User: The target is a thioesterase from Pseudomonadota.

Target sequence: MKFSLPQKKVFLHSSNITVNWGDMDALGHVNNTMYFRYMETARVNWLNSLGIKLGENNQSFIIVNAFCEFLAPLTYPQTLEIKTFISKMGNTSIDISHDLEIEDQDQKPNLIANGFVTCVWFDFKENKSASLPTVLTDLFRNLK

Starting nanobody, numbered sequentially along the chain: EVQLVESGGGLVQAGGSLRLSCVASGITVSDSQLAWYRQPPGNERDWVATIVESLEVYADSVKGRFTVSRDNAKNTLYLQMNSLEPEDTATYYCWDYLSRIWGQGTLVTVSS

Predicted complex (target, then binder):
Amino acid sequence: MKFSLPQKKVFLHSSNITVNWGDMDALGHVNNTMYFRYMETARVNWLNSLGIKLGENNQSFIIVNAFCEFLAPLTYPQTLEIKTFISKMGNTSIDISHDLEIEDQDQKPNLIANGFVTCVWFDFKENKSASLPTVLTDLFRNLK
Amino acid sequence: EVQLVESGGGLVQAGGSLRLSCVASGITVSDSQLAWYRQPPGNERDWVATIVESLEVYADSVKGRFTVSRDNAKNTLYLQMNSLEPEDTATYYCWDYLSRIWGQGTLVTVSS
């Protein structure tokens, strides 16, 4: 199955993430698995900005899929901007996209990767999906 | 051709207020996803706020102090900045997601 990034997405948050020297592999570039860690950090930063504490009341997002398209290599030292978008919201799930960018010498952003994840709000005590936090549903009510 | 022109920057004392404007051409502000960014002297460009449809979102550092808005009749994006701090000193840019075009920027200097 060929994965396609969503055509329509809404830009909601941006985080600057510092690349660490230890994130590089033996080839001198950031290991591809670290891109998923950077995107996770950006999602956590976004959720924190909304007052959503993962794990509070035995509830948190779980990831049901993740995708990353690697467009250019990344090296230390670098600051990475990760833009966070949504493209779809259900009762218990949300589709989140990321653009991973670095700024070149001409202050033009260069897209070095993009990503996609579907997150499900999950109640670990009841062991089932649960309705999204109201701060998210309220925020998304103002969209379209 | 998309153009974004920022204005309204200047020198202001800490605790003061300032309103920035970004006049757009080549796009319709009401149909666009627009953002404010800022670049402090000697530092990287930081995201400040986004406006899309009726939704406004803000970076943590400016929440409660800055308000983004727009006037669709004037095709203009605004940033109202209140309770300014010296750390808000930066060149402020507006940005259009779809075209990926920046404005030229307007300098805000907050003195202590």

Reply: All structures and binding effects here are predictions from modeling, not measurements.

User: In the first round, is predicted binding preserved, improved, or reduced following Gln33His, Thr50Met and Glu53Asp?

Reply: Greatly reduced. In the parent sequence, the best design so far, Gln33 in CDR1 hydrogen-bonds to the backbone of target Lys9 and Phe11. In CDR2, Thr50 rests against that phenylalanine, while Glu53 grazes the target's tail. Histidine may lack glutamine's reach, but the variant has no reliable placement, so the cause stays open.

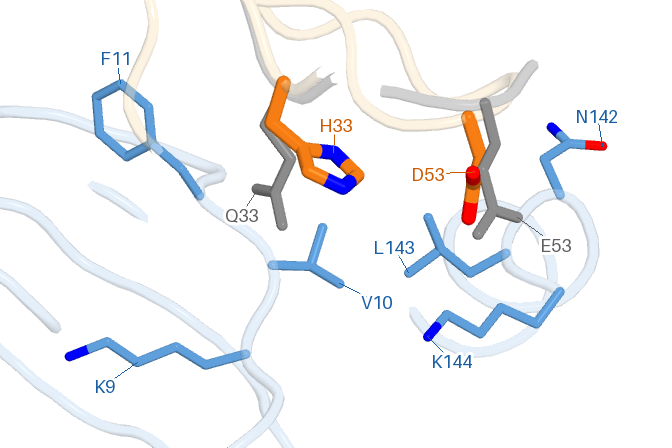
Gln33His and Glu53Asp are overlaid on the parent pose near target Lys9, Phe11 and Lys144, with old side chains gray, new ones orange and target residues blue. Each close-up shows one of several predicted models, with close polar atoms joined by dashes; only those that persist from model to model count as bonds in the text.

User: Would Glu53Pro with Leu55Gly be a gain or a loss?

Reply: A large predicted loss. The binder's Leu55, also in CDR2, lies against target Leu139 and Leu143. Glycine removes that hydrophobic side chain, and proline may distort the loop, though the modeled complex is too uncertain to confirm either effect.

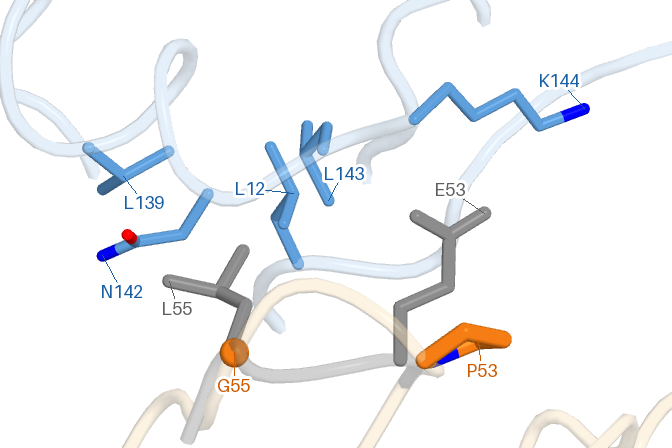
Leu55Gly and Glu53Pro are overlaid on the parent pose beside target Leu139, Leu143 and Lys144.

User: Does the Val52Ile, Glu53Tyr, Leu55Ala variant bind more tightly or more loosely than the parent sequence?

Reply: Far more loosely, by prediction. Isoleucine enlarges the CDR2 valine that meets target Val10, tyrosine adds bulk near the tail, and alanine offers the target's leucines little surface. No dependable pose emerges to show which matters.

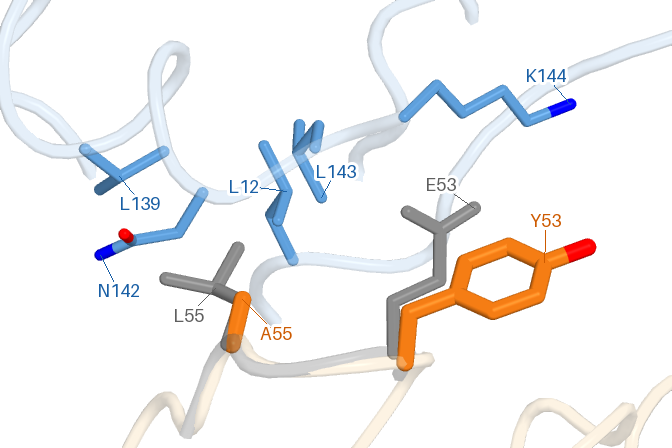
Glu53Tyr and Leu55Ala are overlaid on the parent pose near target Leu139, Asn142 and Leu143.

User: True or false: Leu55Tyr with Val57Arg changes binding very little.

Reply: False; predicted binding deteriorates sharply. The binder's Val57 in CDR2 touches target Leu12, so both mutations put larger, more polar groups against leucines. That mismatch is plausible, but the variant's contacts cannot be resolved.

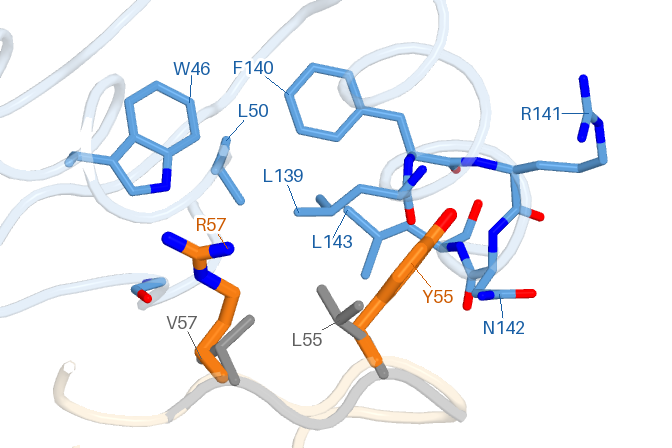
Leu55Tyr and Val57Arg are overlaid on the parent pose near target Leu12, Leu139 and Leu143.

User: True or false: with Ser54Asp, Val57Ala and Tyr97Met, the binder no longer binds as well as the parent sequence.

Reply: True, it is expected to bind much less well. The parent's Ser54 in CDR2 hydrogen-bonds to the backbone of target Asn142, and Tyr97 in CDR3 leans on target Lys9 and Phe85. Both change while position 57 loses hydrophobic surface, and without a trustworthy pose the effects are inseparable.

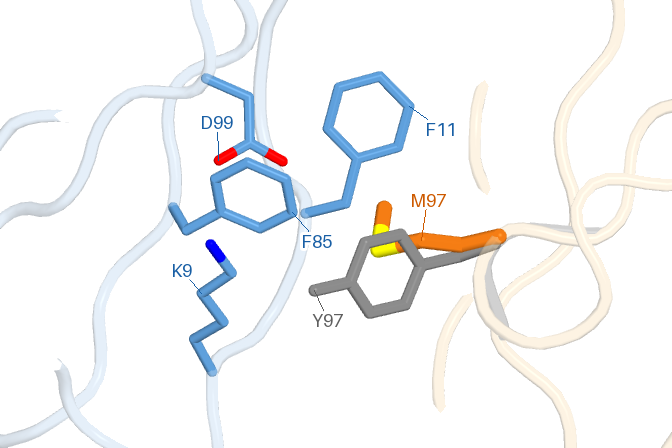
Tyr97Met is overlaid on the parent pose near target Lys9, Phe11 and Phe85.

User: Do Thr50His and Leu55Phe make this a better binder?

Reply: No, a far worse one in the predictions. Rings replace the compact threonine against target Phe11 and the leucine against target Leu139 and Leu143. They may fit these surfaces poorly, although the placement is too doubtful to tell.

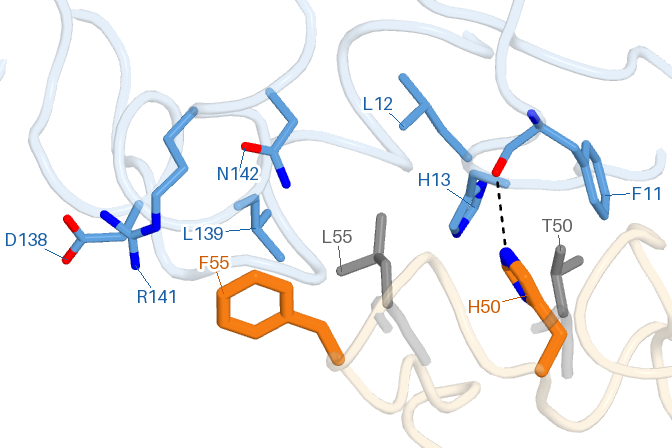
Leu55Phe and Thr50His are shown with target Phe11, Leu12 and Leu139.

User: Is binding preserved, improved, or reduced following Leu55Ile, Tyr97Phe and Arg100Tyr?

Reply: Greatly reduced, as modeled. The first two mutations are conservative, whereas tyrosine removes the charge that lets CDR3's Arg100 form salt bridges with target Asp99 and Glu101. That makes it the chemical suspect, though no settled pose backs the inference.

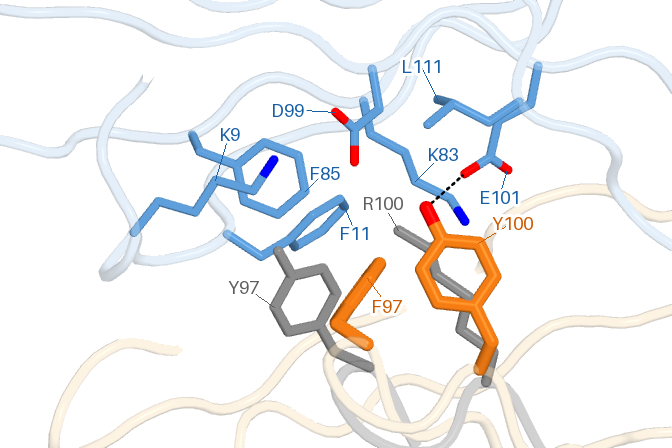
Arg100Tyr and Tyr97Phe are shown with target Phe85, Asp99 and Glu101.

User: Would Ser54Met with Leu55His be a gain or a loss?

Reply: A large computed loss. Methionine lacks the hydroxyl that serine offers the backbone of target Asn142, and histidine brings a polar ring to a leucine patch. Where this variant would sit is unclear.

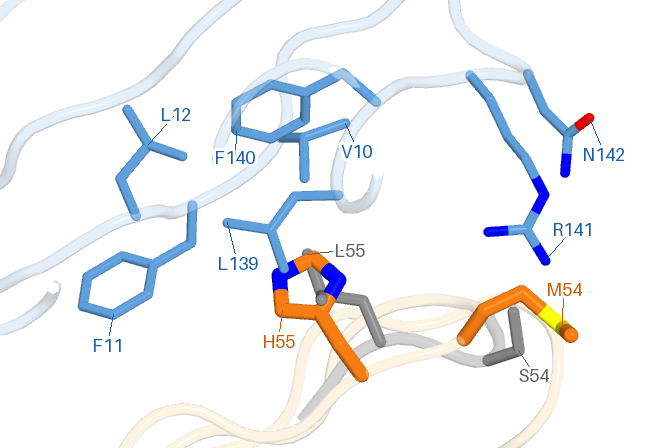
Leu55His and Ser54Met are shown with target Leu12, Leu139 and Asn142.

User: Does the Glu53Leu, Tyr97Ser variant bind more tightly or more loosely?

Reply: Much more loosely, the predictions say. Leucine removes a negative charge near target Lys144, and serine gives up the ring that meets target Lys9 and Phe85. Either could contribute, but the modeling finds no convincing arrangement.

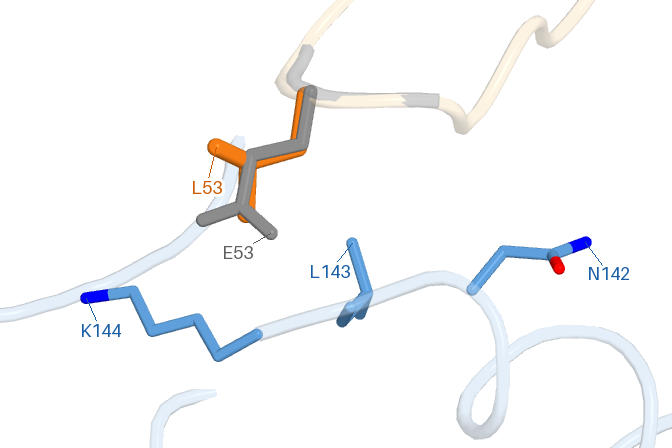
Glu53Leu is overlaid on the parent pose beside target Asn142, Leu143 and Lys144.

User: True or false: Glu53Asp with Tyr97Leu changes binding very little.

Reply: False; predicted binding improves greatly, and this becomes the parent sequence. Where glutamate only brushed the tail, the shorter Asp53 nestles against target Lys144 and hydrogen-bonds to its backbone. Leu97 keeps the contact with target Phe85 but not Lys9. Elsewhere, binder Leu55 gains target Asn142, while binder Gln33 leaves target Val10 and framework Arg45 loses its salt bridge to target Glu103.

Neither mutation earns the credit alone. Glu53Asp also appears in the first round, which suggests that its companions there are the problem.

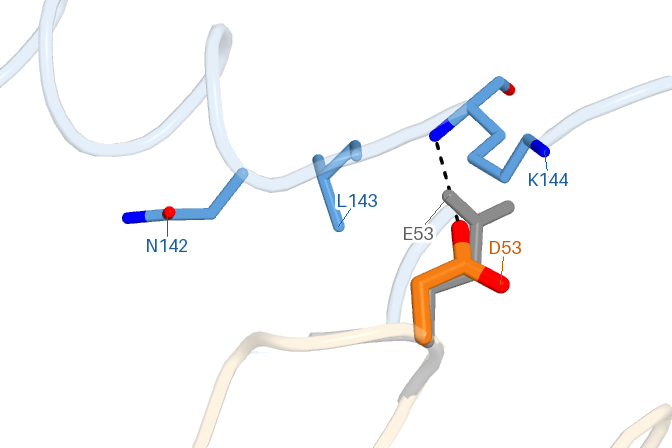
Glu53Asp is shown with target Asn142, Leu143 and Lys144.

User: True or false: with Ser54Gly, Glu56Ile and Leu97Glu, the binder no longer binds as well as this parent sequence.

Reply: True, it is predicted to bind far less well. Gly54 loses the bond to target Asn142, and neighboring Asp53 loses its bond to target Lys144. Position 56 makes no lasting contact before or after. Glu97 trades packing against target Phe85 for a salt bridge with Lys83, close to the like-charged Glu101. Binder Arg45 regains its salt bridge, yet the net loss may reflect a loosened CDR2 loop.

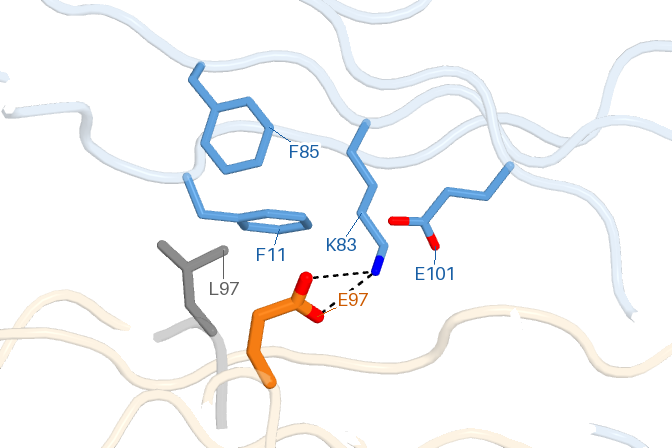
Leu97Glu is shown with target Phe11, Lys83, Phe85 and Glu101.

User: Do Val57Thr, Leu97Glu and Leu98Asp make this a better binder?

Reply: Yes, by prediction, and all three enter the parent sequence. Threonine, similar to valine in shape, keeps the packing against target Leu12 and adds a hydrogen bond to its backbone. Glu97 now lies along target Phe11, Lys83 and Phe85 and pairs with the lysine, despite the nearby acids Asp99 and Glu101. Position 98 in CDR3 stays off the target.

Binder Trp95 and Arg100 also pick up target Pro109, and Arg45 recovers its salt bridge, though a few packing contacts go. Since Leu97Glu occurs in both this round and the previous one, its setting seems to matter.

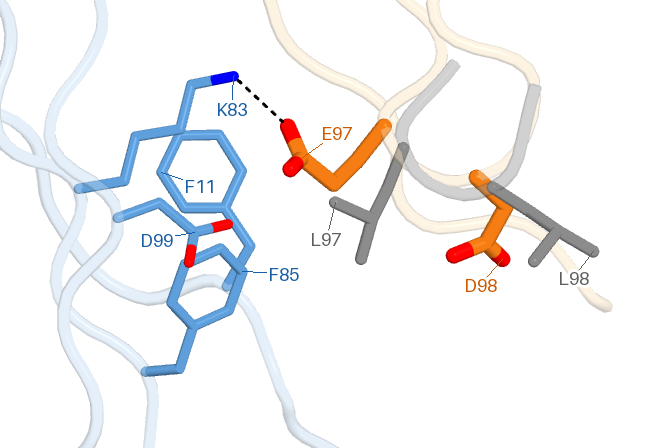
Leu97Glu and Leu98Asp are shown with target Phe11, Lys83, Phe85 and Asp99.

User: Is binding preserved, improved, or reduced following Asp53Ser and Arg100Met?

Reply: Greatly reduced in the predictions. Ser53 gives up the hold on target Leu143 and Lys144 and merely skims Asn142. Met100 touches target Pro109 but loses arginine's hydrogen bond to that backbone and its salt bridge with target Glu101. Removing a positive charge near target Lys83 apparently does not compensate.

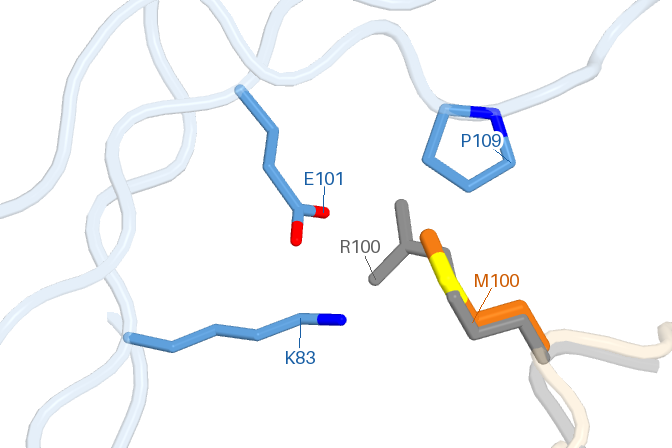
Arg100Met is shown with target Lys83, Glu101 and Pro109.

User: Would Ser30Tyr, Thr50Ile and Asp53Tyr be a gain or a loss?

Reply: A predicted loss. In CDR1, Tyr30 drops serine's faint contact with target Lys144. Ile50 extends its packing from target Phe11 to Leu12 and His13, while framework Trp47 loses that phenylalanine. Tyr53 keeps target Leu143 but lets go of Lys144, a possible reason why the added packing brings no net benefit.

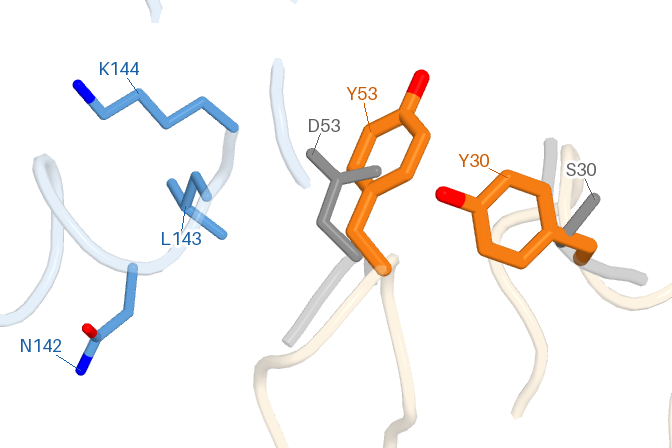
Asp53Tyr and Ser30Tyr are shown with target Asn142, Leu143 and Lys144.

User: Does the Leu55Tyr, Glu97Asp variant bind more tightly or more loosely?

Reply: More loosely, as computed. Tyr55 retains target Leu12 and Leu139 but misses Leu143. The shorter Asp97 keeps the salt bridge to target Lys83 and avoids the nearby acids, yet no longer packs against the lysine. Binder Trp47 again loses target Phe11. Close fit may matter more here than easing charge repulsion.

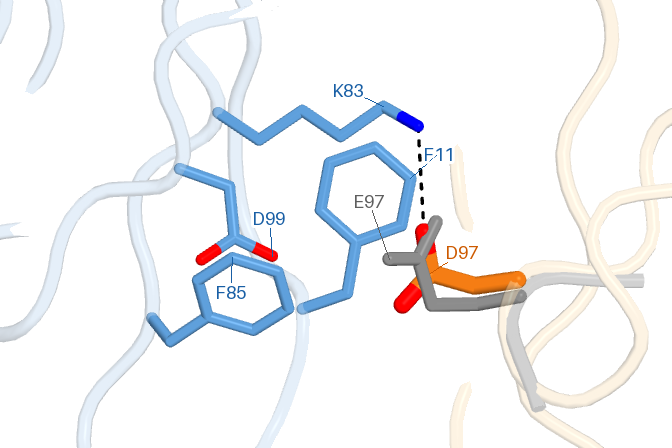
Glu97Asp is shown with target Phe11, Lys83, Phe85 and Asp99.

User: True or false: Ser30His, Ser54Ala and Leu55Ile change binding very little.

Reply: True, according to the predictions, so the parent sequence stays. His30 grazes target Lys144 as serine does, and Ile55 covers target Leu12, Leu139 and Leu143 as leucine does. Ala54 loses target Asn142 with no evident overall cost, suggesting that this contact is dispensable here.

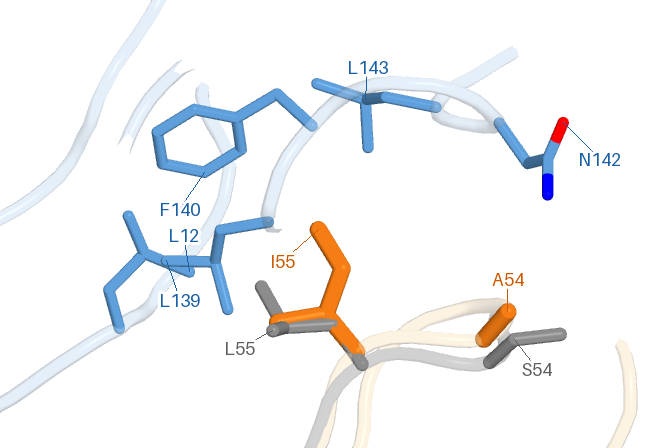
Leu55Ile and Ser54Ala are shown with target Leu12, Leu139, Asn142 and Leu143.

User: Which design comes out best overall?

Reply: The one from round twelve, carrying Glu53Asp, Val57Thr, Tyr97Glu and Leu98Asp relative to the start. It is predicted to bind far better than the starting nanobody, with a confidently modeled interface.

Final sequence: EVQLVESGGGLVQAGGSLRLSCVASGITVSDSQLAWYRQPPGNERDWVATIVDSLETYADSVKGRFTVSRDNAKNTLYLQMNSLEPEDTATYYCWDEDSRIWGQGTLVTVSS

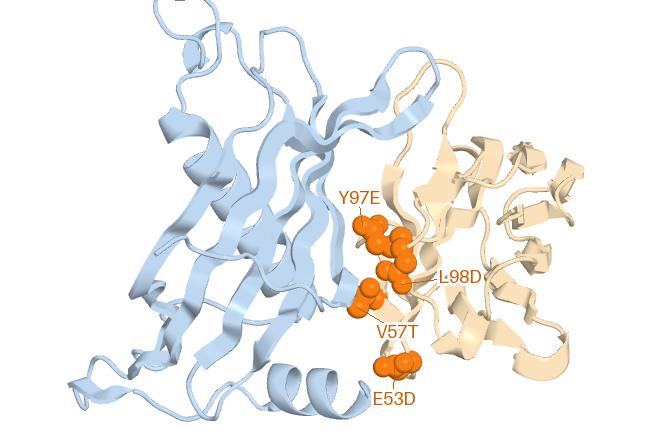
The whole final complex shows the target in pale blue and the binder in pale orange, with side chains that differ from the start as orange spheres.

User: What does this target want from a binder?

Reply: The predictions favor a CDR2 that grips both the target's tail and the strand around Leu12. That means aspartate at binder position 53 for the Lys144 backbone, leucine or isoleucine at 55 for the leucine patch, and threonine at 57 to combine packing with a backbone hydrogen bond. Position 54 appears to accept serine or alanine.

In CDR3, they favor glutamate at 97, reaching across target Phe11 and Phe85 to Lys83, and arginine at 100 for target Glu101 and the Pro109 backbone. The best design also keeps Gln33 bonded to the target's backbone and Thr50 and Trp47 against target Phe11. Its framework residues Tyr37, Arg45 and Asp46, never varied, meet target Glu81, Glu103 and Asn16, respectively.

The predictions disfavor rings or very small residues at 55, glycine at 54, and replacing Asp53 or Arg100 with uncharged residues. Every round changes several positions, so these preferences are inferences from combinations.